# Side-chain swaps in a minibinder against hypoxanthine phosphoribosyltransferase

The target is hypoxanthine phosphoribosyltransferase: MAVTPPYELKLLYSREQIAAVVTDLSARISRDFEGRDLLVIGVLKGSFIFLSDLVRELSIPVEIDFIGTSSYGNATTSSGHIRITAEPTSSLAGRHILIVEDIVDTGLCIEAIVEYLSKRDPASVSVCTLMNKPARHQVPVEIAYTGFTIPDKFVVGYGLDFSQRYRHLPEIFTLEEKTDAGQLASDD

The starting binder: GYSAEILRAHDRILAEEEVDLRRMGPAELRRYRDRLERIYRTGRESPISRDFLRRQIEIIERILAAR

Predicted complex (target, then binder):
Amino acid sequence: MAVTPPYELKLLYSREQIAAVVTDLSARISRDFEGRDLLVIGVLKGSFIFLSDLVRELSIPVEIDFIGTSSYGNATTSSGHIRITAEPTSSLAGRHILIVEDIVDTGLCIEAIVEYLSKRDPASVSVCTLMNKPARHQVPVEIAYTGFTIPDKFVVGYGLDFSQRYRHLPEIFTLEEKTDAGQLASDD
Amino acid sequence: GYSAEILRAHDRILAEEEVDLRRMGPAELRRYRDRLERIYRTGRESPISRDFLRRQIEIIERILAAR
Repeated sequence: MAVTPPYELKLLYSREQIAAVVTDLSARISRDFEGRDLLVIGVLKGSFIFLSDLVRELSIPVEIDFIGTSSYGNATTSSGHIRITAEPTSSLAGRHILIVEDIVDTGLCIEAIVEYLSKRDPASVSVCTLMNKPARHQVPVEIAYTGFTIPDKFVVGYGLDFSQRYRHLPEIFTLEEKTDAGQLASDD
Repeated sequence: GYSAEILRAHDRILAEEEVDLRRMGPAELRRYRDRLERIYRTGRESPISRDFLRRQIEIIERILAAR
């Protein structure tokens, strides 16, 4: 597989830093939802590693489901158009739902998911994200649990990909250009 | 604990970001600061996220004031 020469991976968060955040988030979520049955919905595909680590540390009963989204289908969608491509199979009415995302960037994906779930009469809908990139927000985003706030950098690893690559890396990296050719991706 | 480790990571990240911010023109820098302030004022971010935003805003304001 060809590697694009102008990019390199720079460590952003180590395995240990990620684990510490997951432990803190799980403790906070467990406290806040004590006495309630929680339905955790992971956003495919990027959240799968974070979800797996998070739910195994929760000290309360949980059920797990997934939702898939795409910003395109046959051609690029119009600005702000998100398709639900895989629906949860769980009954949503009356459920306390926690959405688990790997990263909130523009907020458009999470906005669409919250809208989809809210129309199905849940008892509550809350958002947990491992990473938040506020520099890129385009819509108001209410996030109850945030692991890291990150700068305006492209990130890979721990489920996050670039062209389906790097998802399996155990740590989070920024994907950075080695040279002043930083305008290359915008023209290609 | 967790907060201390995350805050150390944030120290490193903010130091690197400050280098980038000092290269930005003042109009671009003010637009970025205004976006961060808008997010900060909603009160919706977690405490650790709000601390990071506050520190970013302070760095930007310091850079702008020096010009």

Every structure and outcome here is computed rather than measured, so the effects are plausible but unverified.

1. Can a variant with E to S at position 5 and S to Q at position 49 out-bind the starting design? Yes, by a wide predicted margin. In helix 1, E5 only grazes target Q17, whereas S5 hydrogen-bonds to it. In helix 3, the longer Q49 trades a hydrogen bond to target T149 for packing against G147 and F148. The binder also shifts, bringing its Y32 against target P134, so neither swap earns sole credit. Both enter the baseline, the best design so far, on which each trial builds.

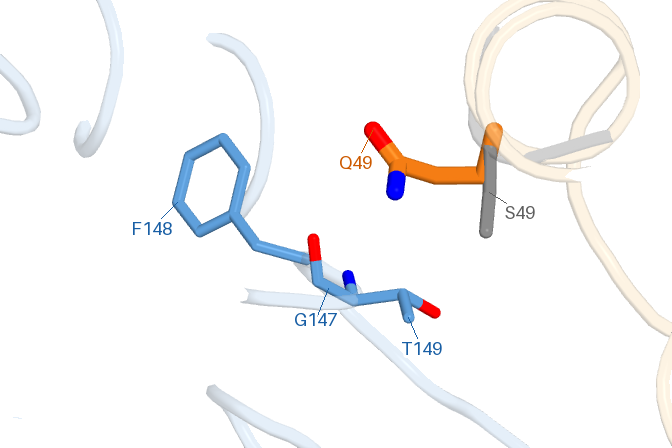
S to Q at 49 near target G147, F148 and T149, with the old binder laid onto the new pose (old side chain gray, new orange, target blue). The close-ups each come from a single predicted structure, whose polar contacts are dashed; the discussion ignores those that don't recur across predictions.

2. Are D to A at position 20 and R to M at position 23 likely to hurt binding? Yes, badly. Binder D20 forms a salt bridge from helix 1 to target K153, while R23 has no steady partner. The variant cannot be placed reliably on the target, perhaps because alanine removes that charge pair.

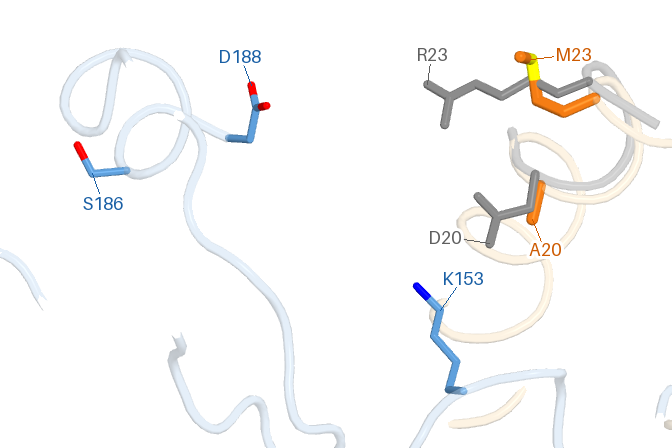
D to A at 20 and R to M at 23, with target K153, S186 and D188.

3. What is predicted for binding after R to L at position 12 and R to Q at position 23? Decline, and a steep one. Binder R12, in helix 1, hydrogen-bonds to the backbone of target L11 and L12, which a leucine side chain cannot do. No convincing complex emerges, and since R23 lacks a steady contact, position 12 is the likelier cause.

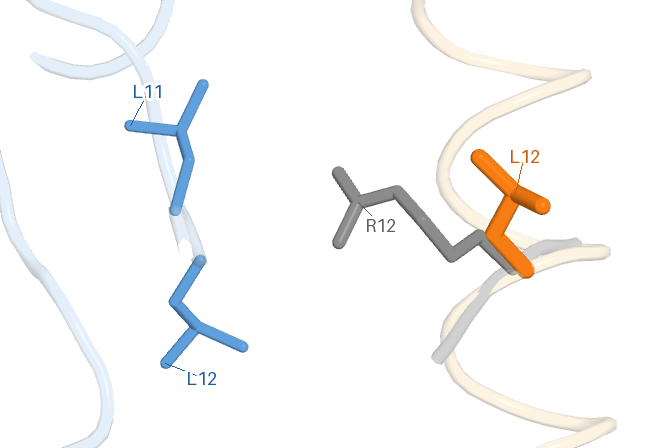
R to L at 12, laid onto the earlier pose beside target L11 and L12.

4. Following R to D at position 44 and F to I at position 52, how does the binder compare with the baseline? It is predicted to bind far worse, with no dependable pose. The binder's loop residue R44 makes a backbone hydrogen bond to target R28 and both packs and forms a salt bridge with E142. Binder F52 rests on target T149. Aspartate may repel E142, and isoleucine offers less packing surface.

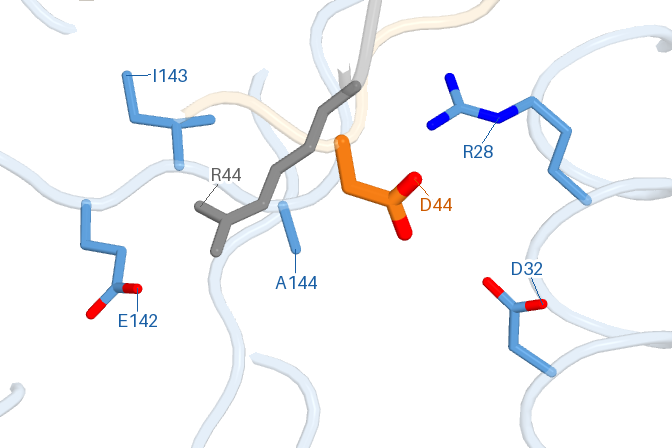
R to D at 44, with target R28, D32 and E142.

5. Up, down or flat: predicted binding after I to E at position 6 and R to L at position 12? Sharply down, leaving the binder's placement uncertain. In helix 1, I6 packs against target Q17. Glutamate puts a charge at that spot, while leucine again forfeits the bonds to target L11 and L12. Either could be responsible.

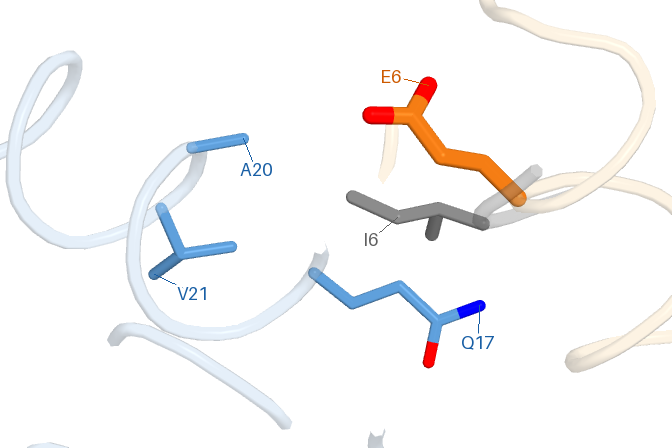
I to E at 6, laid onto the earlier pose beside target Q17, A20 and V21.

6. Should H to Y at position 10 with L to Q at position 53 count as a gain in binding? No, a large loss is predicted. Binder H10 packs against and hydrogen-bonds to target Y13, and binder L53 leans on target T149. The variant finds no clear pose, possibly because tyrosine crowds Y13 or polar glutamine replaces leucine's packing poorly.

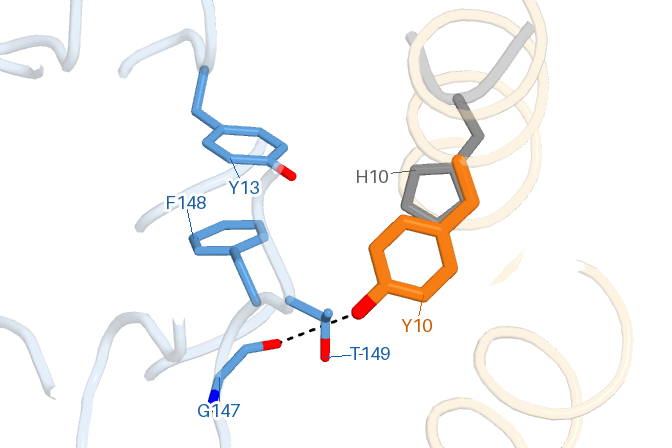
H to Y at 10, with target Y13, F148 and T149.

7. Can a variant with I to T at position 6 and R to S at position 23 out-bind the baseline? No, it is predicted to fall far short. Threonine gives up isoleucine's packing on target Q17 and only brushes F148, suggesting that nonpolar bulk matters here. Binder position 23 has no steady contact either way, though an indirect role remains possible.

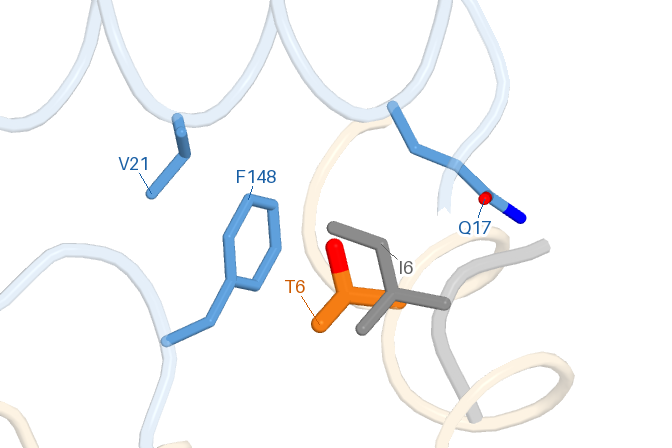
I to T at 6, with target Q17, V21 and F148.

8. Are E to L at position 16 and R to D at position 44 likely to hurt the interaction? Yes, severely, and no reliable complex is modelled. Binder E16, in helix 1, pairs with target K10, as binder R44 does with target E142. Both swaps remove a complementary charge, which probably explains the loss.

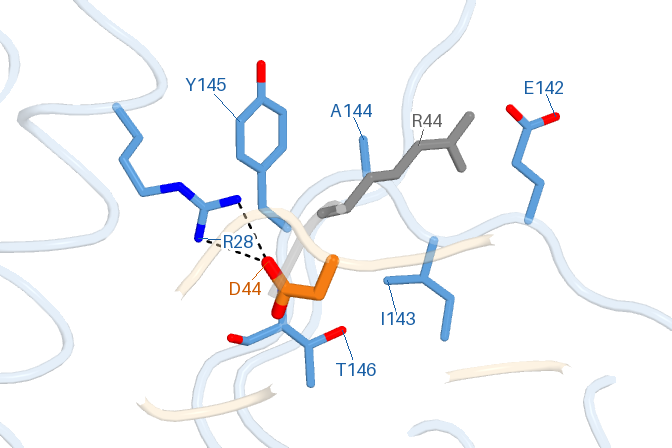
R to D at 44, with target R28, E142 and A144.

9. What is the expected effect on binding of M to Q at position 24 and E to D at position 45? Improvement. Both sit in binder loops. Position 24 has no steady contact before or after, and the shorter D45 only skims target T146, to which E45 hydrogen-bonds. Binder R35 also loses its packing on target P134. The contacts do not explain the gain, but both swaps join the baseline.

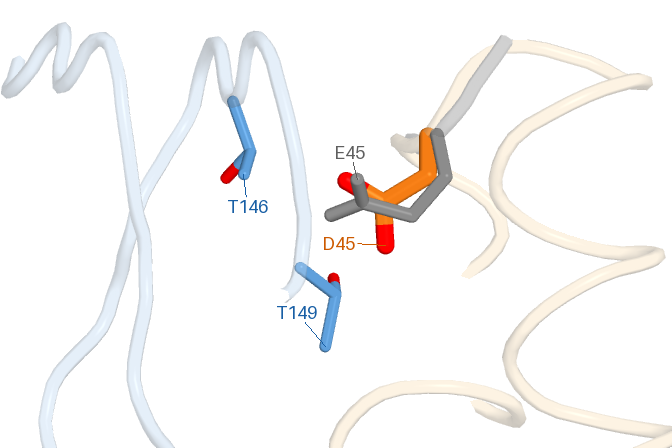
E to D at 45, with target T146 and T149.

10. Following A to S at position 9 and D to P at position 20, how does the binder compare with the baseline? Its predicted binding is far worse. Position 9 exchanges packing on target Y13 for a hydrogen bond to Q17, and P20 loses the bridge to target K153. Binder H10 also lets go of target Y13, and binder R12 of target L12. Proline may distort helix 1, which carries all these contacts.

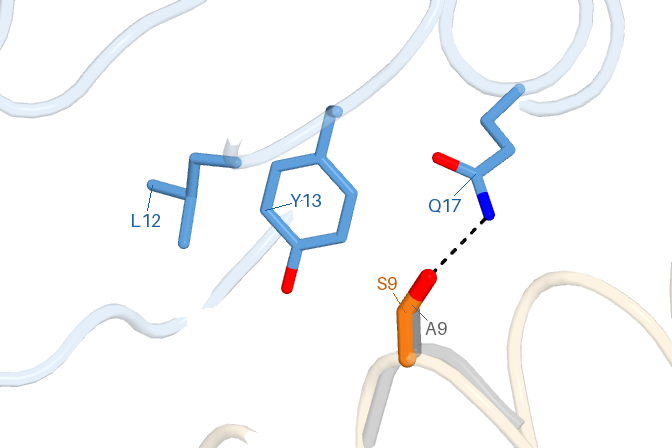
A to S at 9, with target L12, Y13 and Q17.

11. Up, down or flat: predicted binding after G to S at position 1 and Y to A at position 2? Up. Position 1 makes no steady contact in either form. At the start of helix 1, Y2 grazes target V21 and D24, while A2 grazes target A20. Such faint contacts explain little, though alanine may favor the helix. Both swaps are carried forward.

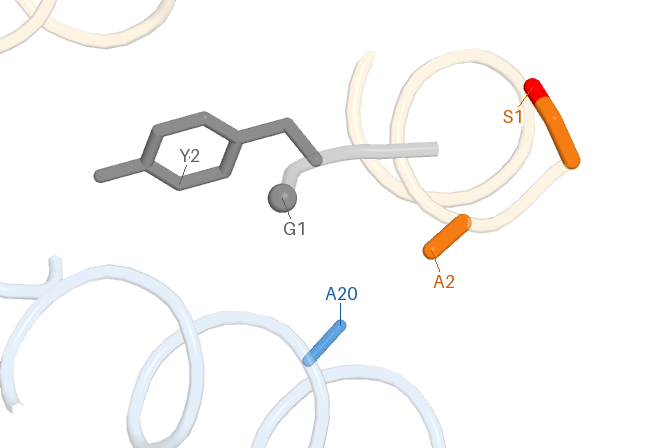
G to S at 1 and Y to A at 2 near target A20, with the old binder laid onto the new pose.

12. Should Y to W at position 32 with Q to Y at position 56 count as a gain in binding? No, a loss is predicted. In helix 2, Y32 covers target P134 and A135, but W32 keeps only A135. In helix 3, position 56 moves its light touch from target T149 to P151. Binder H10 loses its hydrogen bond to target Y13, and binder L36 and F52 lose their packing, so the larger rings may unsettle the fit.

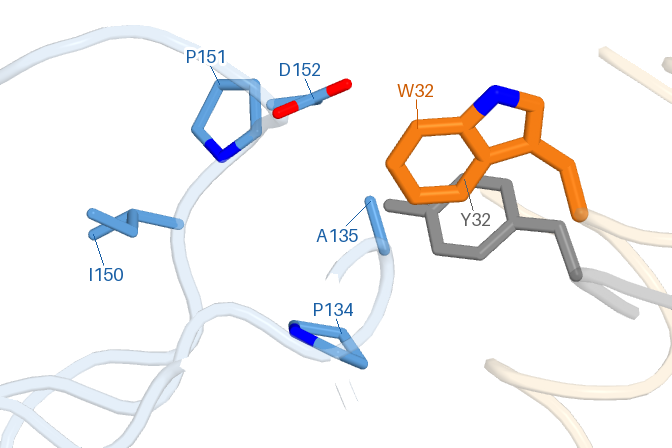
Y to W at 32, with target P134, A135 and P151.

13. Can a variant with I to K at position 13 and Q to I at position 49 out-bind the baseline? No, its predicted binding is far weaker and its pose unresolved. Binder I13, in helix 1, nestles among target L12, Y13 and P151, a largely nonpolar patch likely to resist lysine. Binder Q49 packs against target G147 and F148 and now bonds to the T149 backbone, a bond isoleucine's side chain cannot supply.

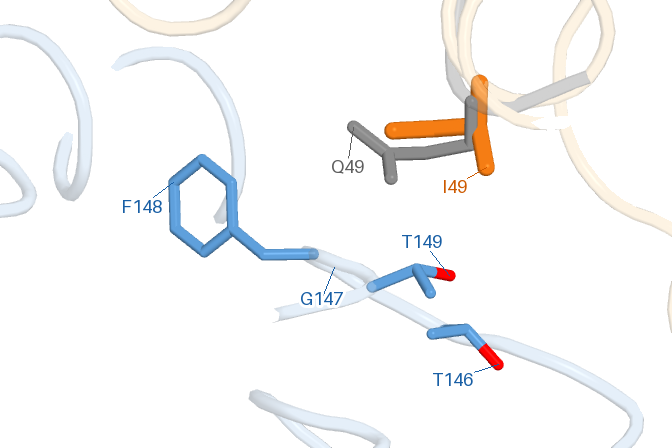
Q to I at 49, laid onto the earlier pose beside target G147, F148 and T149.

14. Are R to W at position 35 and S to Y at position 46 likely to hurt binding? Yes, greatly, with no credible pose remaining. In the baseline, helix 2's R35 lies against target P134 and bonds to the A135 backbone, while loop residue S46 skims target D24 and R28. Rigid tryptophan may miss that bond, or either ring may be too bulky.

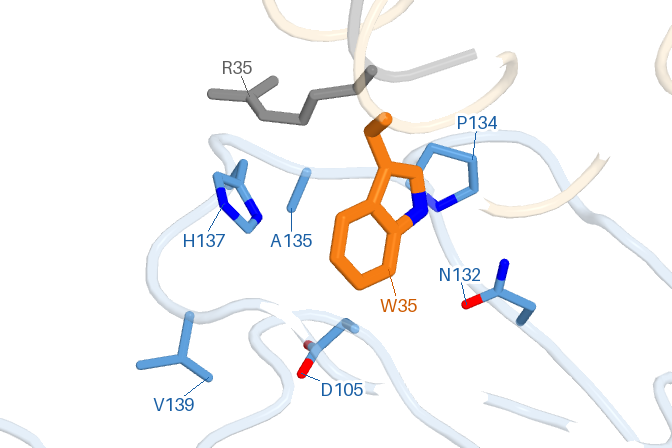
R to W at 35, with target P134, A135 and H137.

15. What change in binding is predicted for P to S at position 26 and Q to N at position 49? None, or nearly none. Position 26, in helix 2, has no steady contact either way. N49 keeps the packing on target F148 and bonds to the backbone of T146 and G147 instead of T149. This may offset the loss of binder A9's packing and R12's backbone bond. The baseline stays.

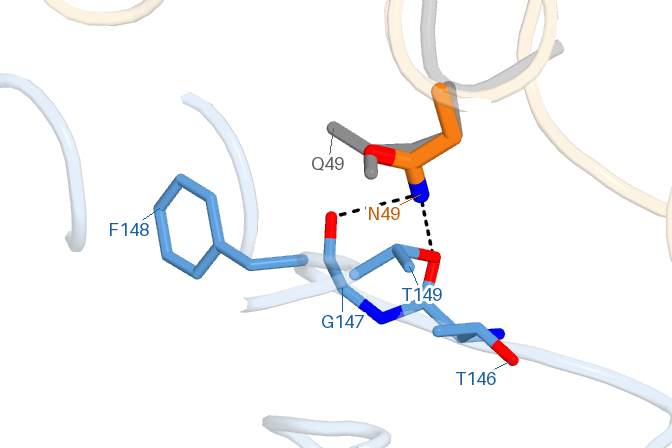
Q to N at 49, with target T146, G147, F148 and T149.

16. Following R to V at position 35 and Q to F at position 49, how does the binder compare with the baseline? It is expected to bind far worse and cannot be confidently positioned. The old side chains bond to the target backbone at A135 and T149. Neither nonpolar replacement can, which is a plausible cause.

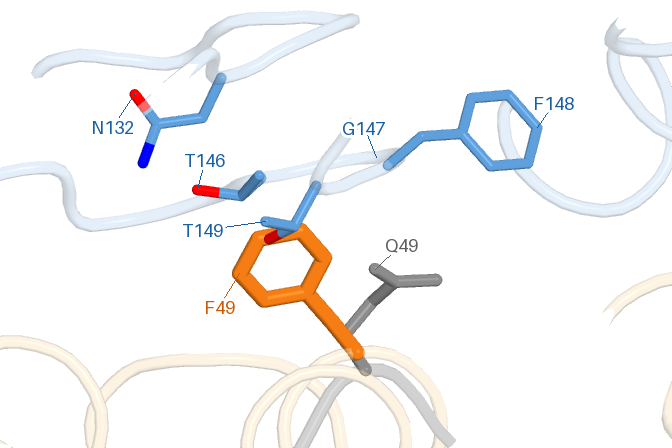
Q to F at 49, laid onto the earlier pose beside target G147, F148 and T149.

17. Up, down or flat: predicted binding after E to L at position 17 and Q to Y at position 56? Far down. In helix 1, leucine preserves glutamate's packing on target P151, and Y56 packs against target T149, which Q56 only grazes. Binder R44 and D45 gain bonds to target D32, A144 and T146. However, binder A9 loses its packing on target Y13, and binder H10 and R12 lose hydrogen bonds, suggesting that helix 1's grip outweighs the additions.

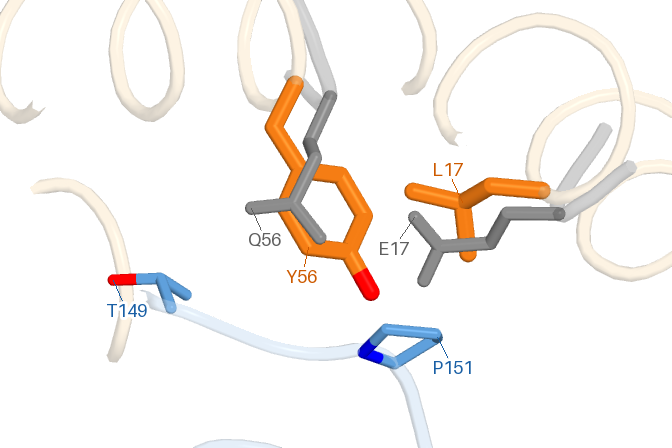
E to L at 17 and Q to Y at 56, with target T149 and P151.

18. Should S to E at position 5 with D to E at position 20 count as a gain in binding? No, a heavy loss is predicted, with no settled pose. Binder S5 hydrogen-bonds to target Q17, which glutamate hardly engages in the starting design. E20 keeps its charge but may be too long for the bridge to target K153. The two effects cannot be separated.

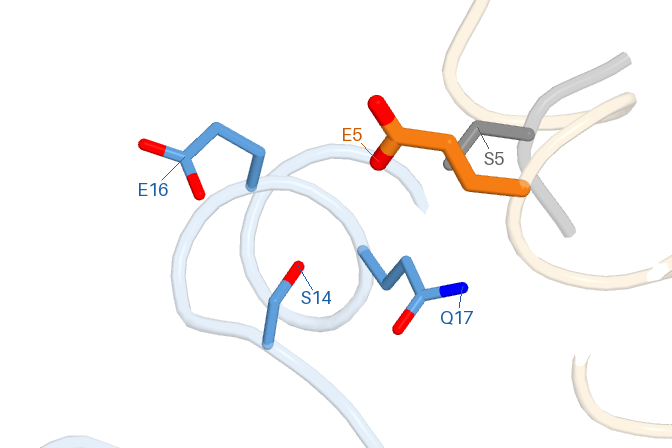
S to E at 5, with target S14, E16 and Q17.

The best design is the baseline from trial 11, which carries S1, A2, S5, Q24, D45 and Q49 and is predicted to bind far better than the start.

Its sequence: SASASILRAHDRILAEEEVDLRRQGPAELRRYRDRLERIYRTGRDSPIQRDFLRRQIEIIERILAAR

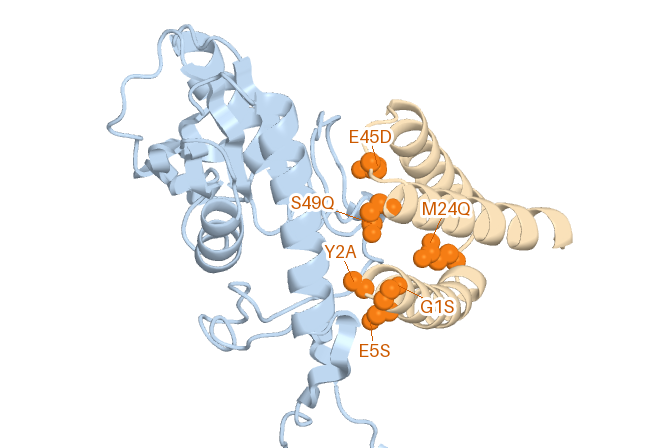
The final complex, with the target pale blue, the binder pale orange and side chains that differ from the start as orange spheres.

Because the swaps come in pairs, single-position preferences are inferences. Along binder helix 1, the predictions favor small, polar S5 and nonpolar I6 at target Q17, with compact A9, hydrogen-bonding H10 and hydrophobic I13 around target Y13. Binder R12 bonds to the target backbone, and binder E17 packs against target P151. In helix 2, Y32, R35, L36 and I39 gather around target P134, with arginine adding a bond to the backbone. In helix 3, an amide at 49, glutamine or asparagine, suits the target backbone from T146 to T149, supported by the binder's nonpolar F52 and L53.

The predictions also favor matched charges: binder D20 with target K153, and binder R44 with target E142. They argue against breaking those pairs, placing charge at binder position 6 or 13, putting proline in helix 1, enlarging the rings at 10 or 32, and making 12, 35 or 49 nonpolar.